User: The target is a DUF2442 domain-containing protein from Alphaproteobacteria. What site does this nanobody cover?

Target: MYYIAKATANPDFTVTIEWQHGPTSIVDFKPTIAKGKVFTPLADVAFFTGKLYVAEDGYYLGWPVEIDFSADSLWYRTHPDDLKRDYPDVAAE

Starting nanobody: QLQLVESGGGLVQAGGSMRLSCAASRNIRYDIVGWHRQAPGKQRELVAKISILGTDYADSVKGRFTISRDNTKNTVYLQMNSLKVEDTAVYYCAALDLRRLLLYWGQGTQVTVSS

Predicted structure:
Amino acid sequence: MYYIAKATANPDFTVTIEWQHGPTSIVDFKPTIAKGKVFTPLADVAFFTGKLYVAEDGYYLGWPVEIDFSADSLWYRTHPDDLKRDYPDVAAE
Amino acid sequence: QLQLVESGGGLVQAGGSMRLSCAASRNIRYDIVGWHRQAPGKQRELVAKISILGTDYADSVKGRFTISRDNTKNTVYLQMNSLKVEDTAVYYCAALDLRRLLLYWGQGTQVTVSS
Repeated sequence: MYYIAKATANPDFTVTIEWQHGPTSIVDFKPTIAKGKVFTPLADVAFFTGKLYVAEDGYYLGWPVEIDFSADSLWYRTHPDDLKRDYPDVAAE
Repeated sequence: QLQLVESGGGLVQAGGSMRLSCAASRNIRYDIVGWHRQAPGKQRELVAKISILGTDYADSVKGRFTISRDNTKNTVYLQMNSLKVEDTAVYYCAALDLRRLLLYWGQGTQVTVSS
């Protein structure tokens, strides 16, 4: 189980995540924004950088248009080998 | 396209018990499923989660709440014992689809603990 200590949204549409267990990750949100629809507000750089929040327990981050990303999802998005190790049945299928 | 429906909420006296259910529209054996709660004016917080790797609980509910899963019914439960007024919140079921890395939410169920 993974938890966020701190997250910073950058003007290049990346988010720098400091994890509670020590590491740092950079998540590129440009592919997510490119999907459009519910993600369209994130294309505004002032909104993307200015309105990001992290839950007090560190379990998710998001923006105030009901866009939430769990810490577990962000960890496995950046650590696909850990997904294969922890959930081999999901990765094999 | 995962749908989650919570049930079992309501009014209960402090010290009482209640069981919440989260029914999923598909098999959730490989998902990470959690219960969250949001009290008025507060952030939504994780209460408990369950996966094939095990369970985890918020410190505020350890020893009082138990998360469980019945894969034959596509249902996750939260057994809440020794309820306190501070447990009053809307409780949400959430599931992380590990294939898509997407988090799905239910509509929520109100739990009110009266003194």

Model: It covers a patch of helices, strands and loops rich in tyrosines and acidic residues, using its CDR loops and part of its framework. All structures and outcomes here are computed rather than measured, reflecting how a structure prediction model rates each variant's interface.

User: The first round changes the nanobody's Leu98 to Ile and Leu103 to Thr, both in CDR3. What happens?

Model: The modelled interface improves, and this becomes the current lead. Ile98 keeps leucine's contacts with target Tyr76, Leu83 and Tyr87 but leaves Val90, while position 103 still grazes target Ser70. Elsewhere, contacts around target Tyr87 rearrange, and binder Arg44 gains a salt bridge to target Asp68. Neither mutation can be credited alone.

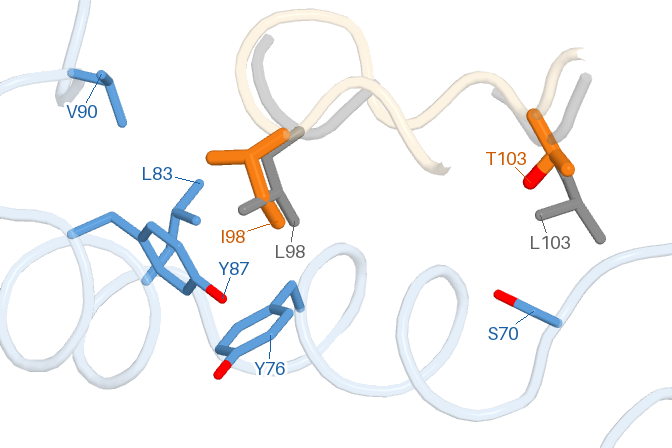
Leu98 to Ile and Leu103 to Thr, with old side chains gray, new ones orange, and target Ser70, Tyr76, Leu83, Tyr87 and Val90 blue. The close-ups each come from a single predicted structure, whose polar contacts are dashed; the text counts only contacts that most of the models share.

User: What about Leu96 to Asn, also in CDR3?

Model: The modelled interface deteriorates. Leucine rests against target Asp72 and Ser73, whereas asparagine hydrogen-bonds to Ser70 and Ser73. Those bonds may not repay the lost packing and the cost of stripping water from an amide.

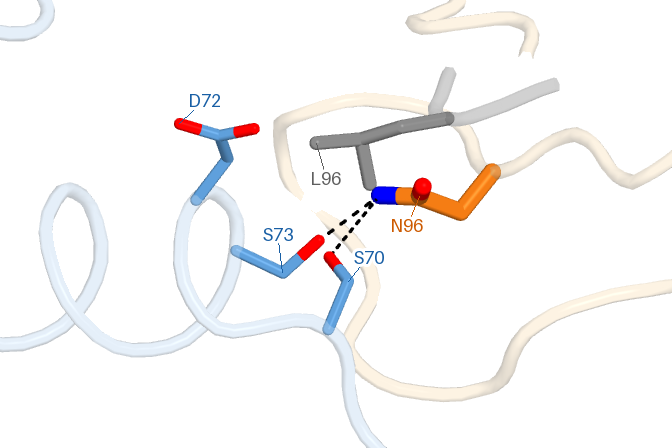
Leu96 to Asn beside target Ser70, Asp72 and Ser73.

User: And Ile52 to Val in CDR2?

Model: The prediction is essentially unchanged, so Ile52 stays. Both side chains lie against target Tyr87, suggesting that isoleucine's extra carbon adds little.

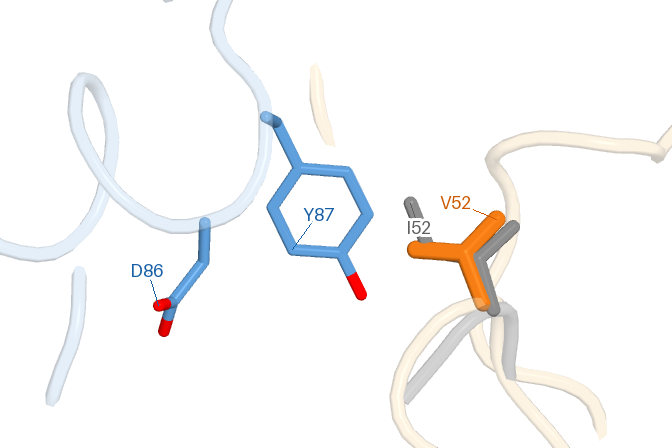
Ile52 to Val near target Asp86 and Tyr87.

User: How do Ser51 to Gly in CDR2 and Ile98 to Asp fare together?

Model: By the model, binding is far less likely. Ser51 only brushes target Tyr87, while Ile98 sits among Tyr76, Leu83 and Tyr87 of the target. The variant has no reliable placement. Burying a charge there is plausibly costly, though glycine could also loosen CDR2.

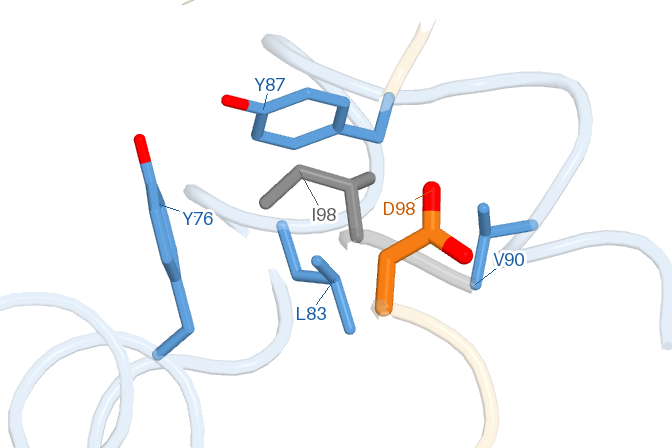
Ile98 to Asp with target Tyr76, Leu83, Tyr87 and Val90.

User: What of Thr55 to Leu with Asp56 to Ile, in CDR2?

Model: This pair worsens the modelled interface. Position 55 loses its faint touch on target Met1. Ile56 still meets that methionine but cannot make aspartate's hydrogen bond to target Tyr3, a possible cause.

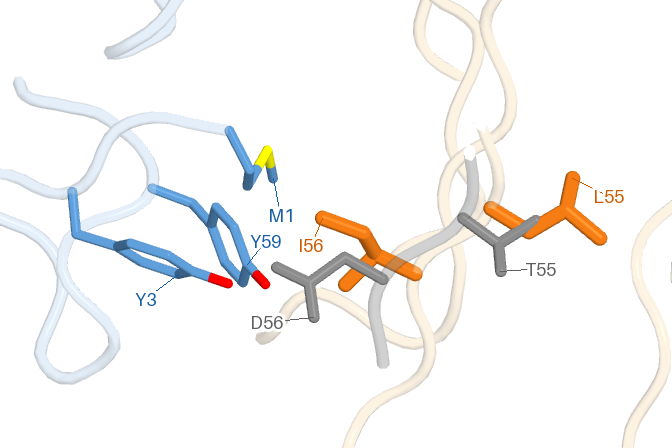
Thr55 to Leu and Asp56 to Ile near target Met1, Tyr3 and Tyr59.

User: Suppose the mutation is Ile98 to Tyr?

Model: The design is much less likely to bind, by the model, which finds no dependable pose. The space that isoleucine fills between target Tyr76, Leu83 and Tyr87 may be too tight for an aromatic ring.

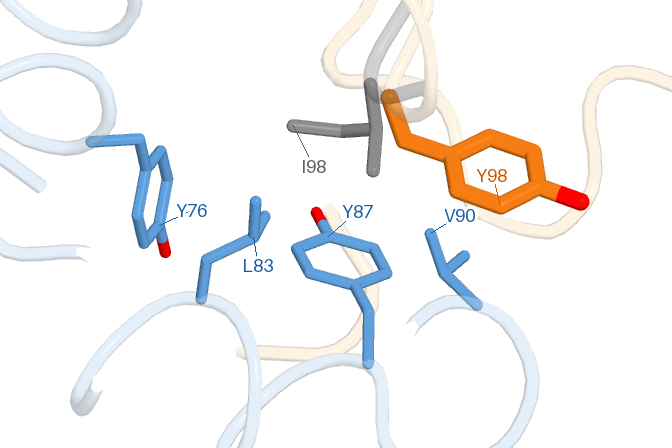
Ile98 to Tyr with target Tyr76, Leu83, Tyr87 and Val90.

User: This round pairs Lys49 to Arg with Ile52 to Phe, in CDR2. The result?

Model: The predicted interface deteriorates. Arg49 retains lysine's salt bridge to target Asp72 and adds a hydrogen bond to Tyr3, but Phe52 only skims target Tyr87, where isoleucine packs. Either larger side chain could be responsible.

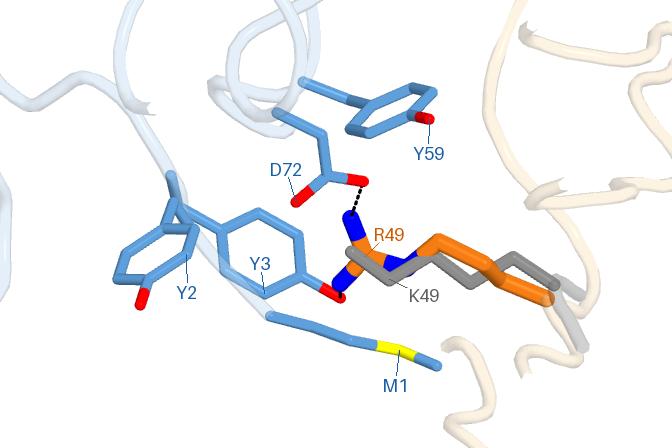
Lys49 to Arg among target Met1, Tyr3, Tyr59 and Asp72.

User: And Ser51 to Trp with Leu101 to Met?

Model: Binding becomes less likely, by the model. Trp51 leans on target Met1 instead of grazing Tyr87. In CDR3, Met101 keeps target Tyr76 but trades Arg77 for Ser73 and Leu83. The effects cannot be separated.

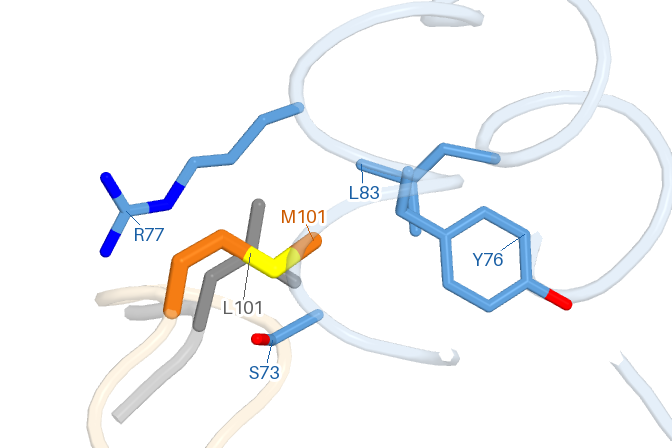
Leu101 to Met beside target Ser73, Tyr76, Arg77 and Leu83.

User: What does Thr55 to Leu do alone?

Model: It improves the modelled interface and joins the current lead. Threonine brushes target Met1 and leucine has no lasting contact, so contacts do not explain the gain. The result does implicate Asp56 to Ile in the earlier pair's decline.

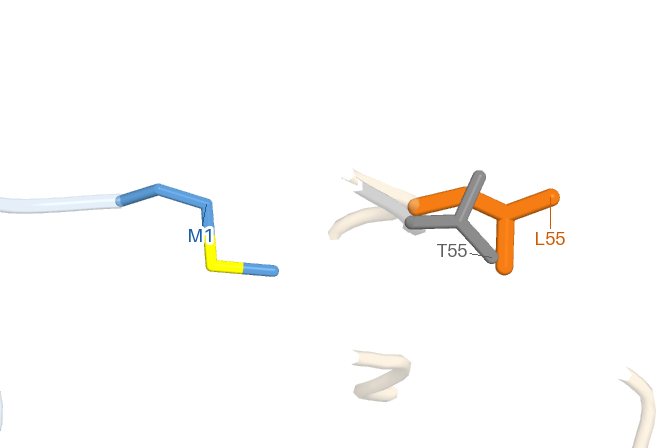
Thr55 to Leu with target Met1.

User: What about Leu102 to Glu in CDR3?

Model: The modelled interface improves greatly, and the mutation is carried forward. Neither side chain consistently touches the target, although binder Arg99 gains a hydrogen bond to the backbone of target Val90. Glutamate may favor a useful loop shape, but that is an inference.

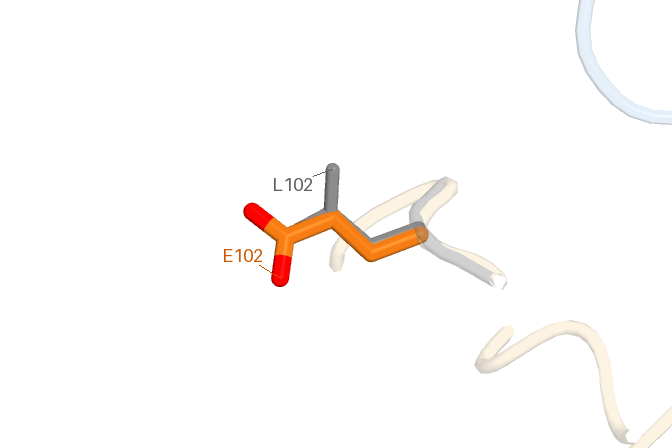
Leu102 to Glu, with no target residue close enough to draw.

User: And Ser51 to Tyr?

Model: By the model, this is far less likely to bind than the current lead. Serine lightly touches target Met1 and Tyr87, while tyrosine presses on Met1 alone. Together with the tryptophan variant, this suggests little room for bulk.

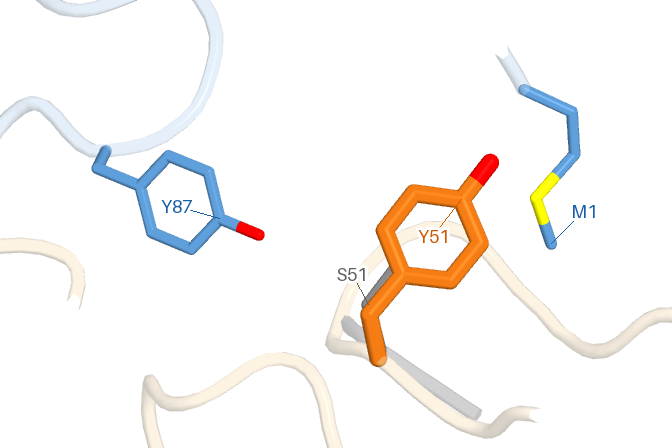
Ser51 to Tyr near target Met1 and Tyr87.

User: How does Ile52 to Val fare on the current lead?

Model: The modelled interface holds about level, and Ile52 is retained. Valine again preserves the contact with target Tyr87.

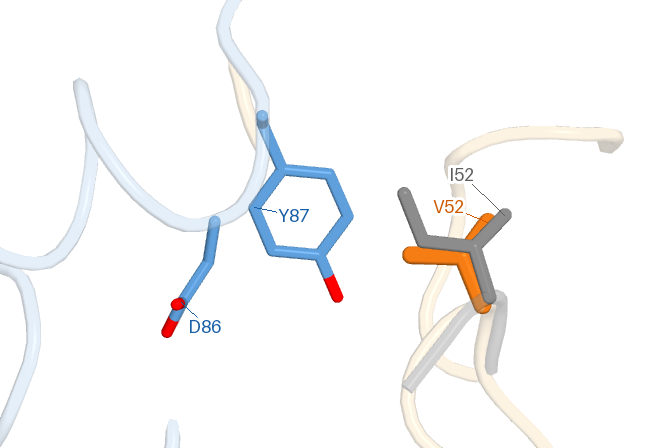
Ile52 to Val beside target Asp86 and Tyr87.

User: What follows from Lys49 to Tyr?

Model: The modelled interface deteriorates sharply. Tyrosine keeps target Met1 but loses the Tyr59 packing and Asp72 salt bridge, and binder Asp56 lets go of target Met1 and Tyr3. A positive charge facing the target's aspartate seems important.

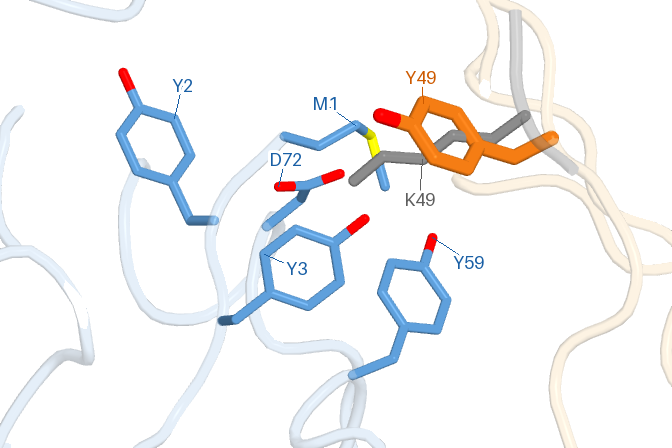
Lys49 to Tyr among target Met1, Tyr3, Tyr59 and Asp72.

User: And Leu96 to Ser with Leu101 to Asp?

Model: Predicted binding becomes far less likely, with no trustworthy pose. The leucines cover target Asp72, Ser73, Tyr76 and Arg77 along a helix. Small polar replacements probably forfeit that packing, though each one's share is unknown.

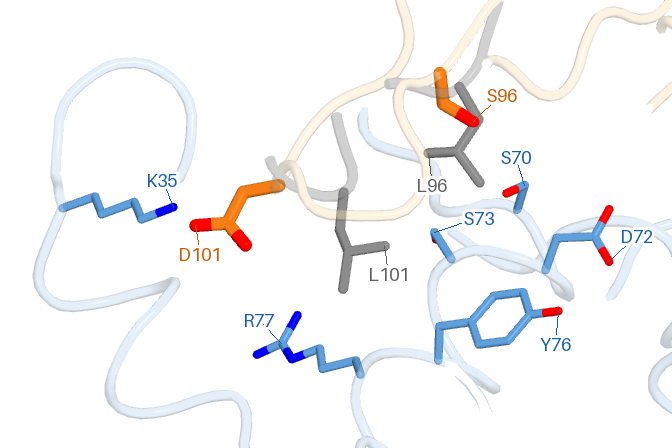
Leu96 to Ser and Leu101 to Asp, laid onto the earlier design's pose, with target Asp72, Ser73, Tyr76 and Arg77.

User: What about Tyr30 to Ile in CDR1?

Model: The modelled interface gets much worse. Tyrosine lies against target Tyr87, Asp89 and Val90 and hydrogen-bonds to Asp89, whereas isoleucine makes no stable contact. New contacts nearby, including a salt bridge from binder Arg29 to target Asp89, apparently cannot compensate.

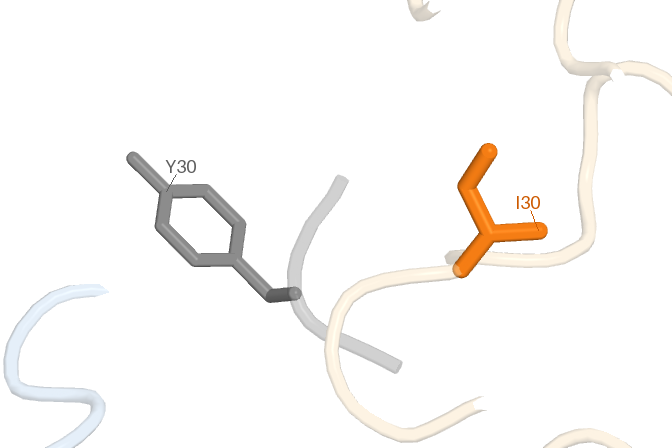
Tyr30 to Ile, with the old binder laid onto the new pose and no target residue close enough to draw.

User: And Leu53 to Arg in CDR2?

Model: The model makes binding much less likely. Arginine keeps leucine's packing against target Asp86 and adds a salt bridge, but approaches the target's positive Arg85. Binder Arg99 also loses its hydrogen bond to target Val90. Repulsion may outweigh the new pairing.

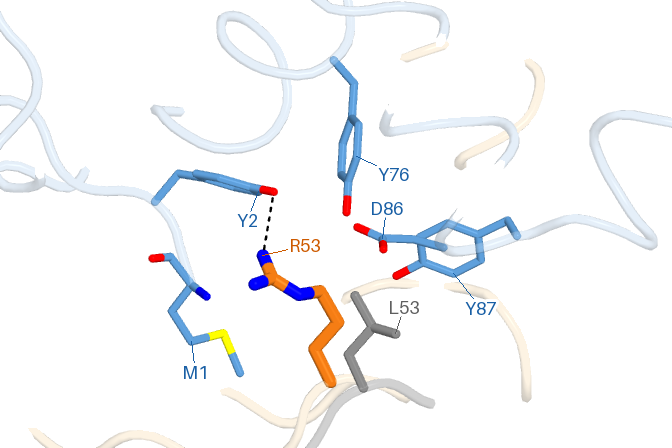
Leu53 to Arg with target Met1, Tyr76, Asp86 and Tyr87.

User: Which design is best overall, and what does this target want?

Model: The best carries Thr55 to Leu, Leu98 to Ile, Leu102 to Glu and Leu103 to Thr. Its interface is confidently predicted and far better than the starting one.

Final nanobody: QLQLVESGGGLVQAGGSMRLSCAASRNIRYDIVGWHRQAPGKQRELVAKISILGLDYADSVKGRFTISRDNTKNTVYLQMNSLKVEDTAVYYCAALDIRRLETYWGQGTQVTVSS

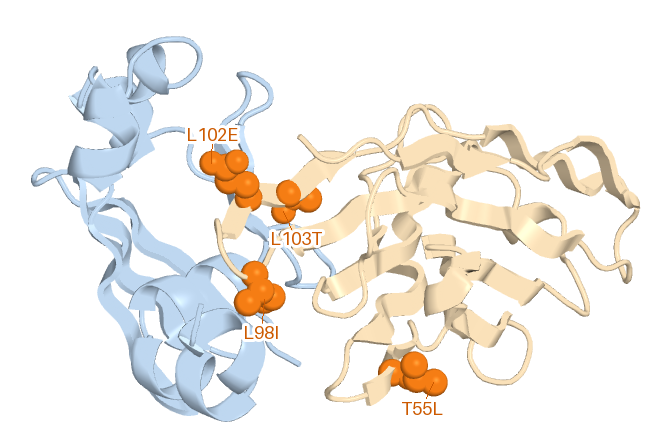
The final complex, with the target pale blue, the binder pale orange and side chains that differ from the start as orange spheres.

The predictions favor aliphatic side chains at binder positions 96, 98 and 101, against the target surface formed by Ser73, Tyr76, Leu83 and Tyr87. Around them, they favor binder Tyr30 at target Asp89, Lys49 at target Asp72 and Asp56 at target Tyr3. Framework contacts around target Tyr59 and Tyr60, and binder Arg99's salt bridge to target Glu93, also form the interface but are untested by mutation.

In the binder's CDR2, the model prefers a small Ser51, Ile or Val at 52, and Leu53. Binder Leu55 and Glu102 help without steady target contact. The predictions argue against bulky rings at binder positions 51 and 98, polar replacements for CDR3's packing residues, and a new salt bridge that brings like charges together.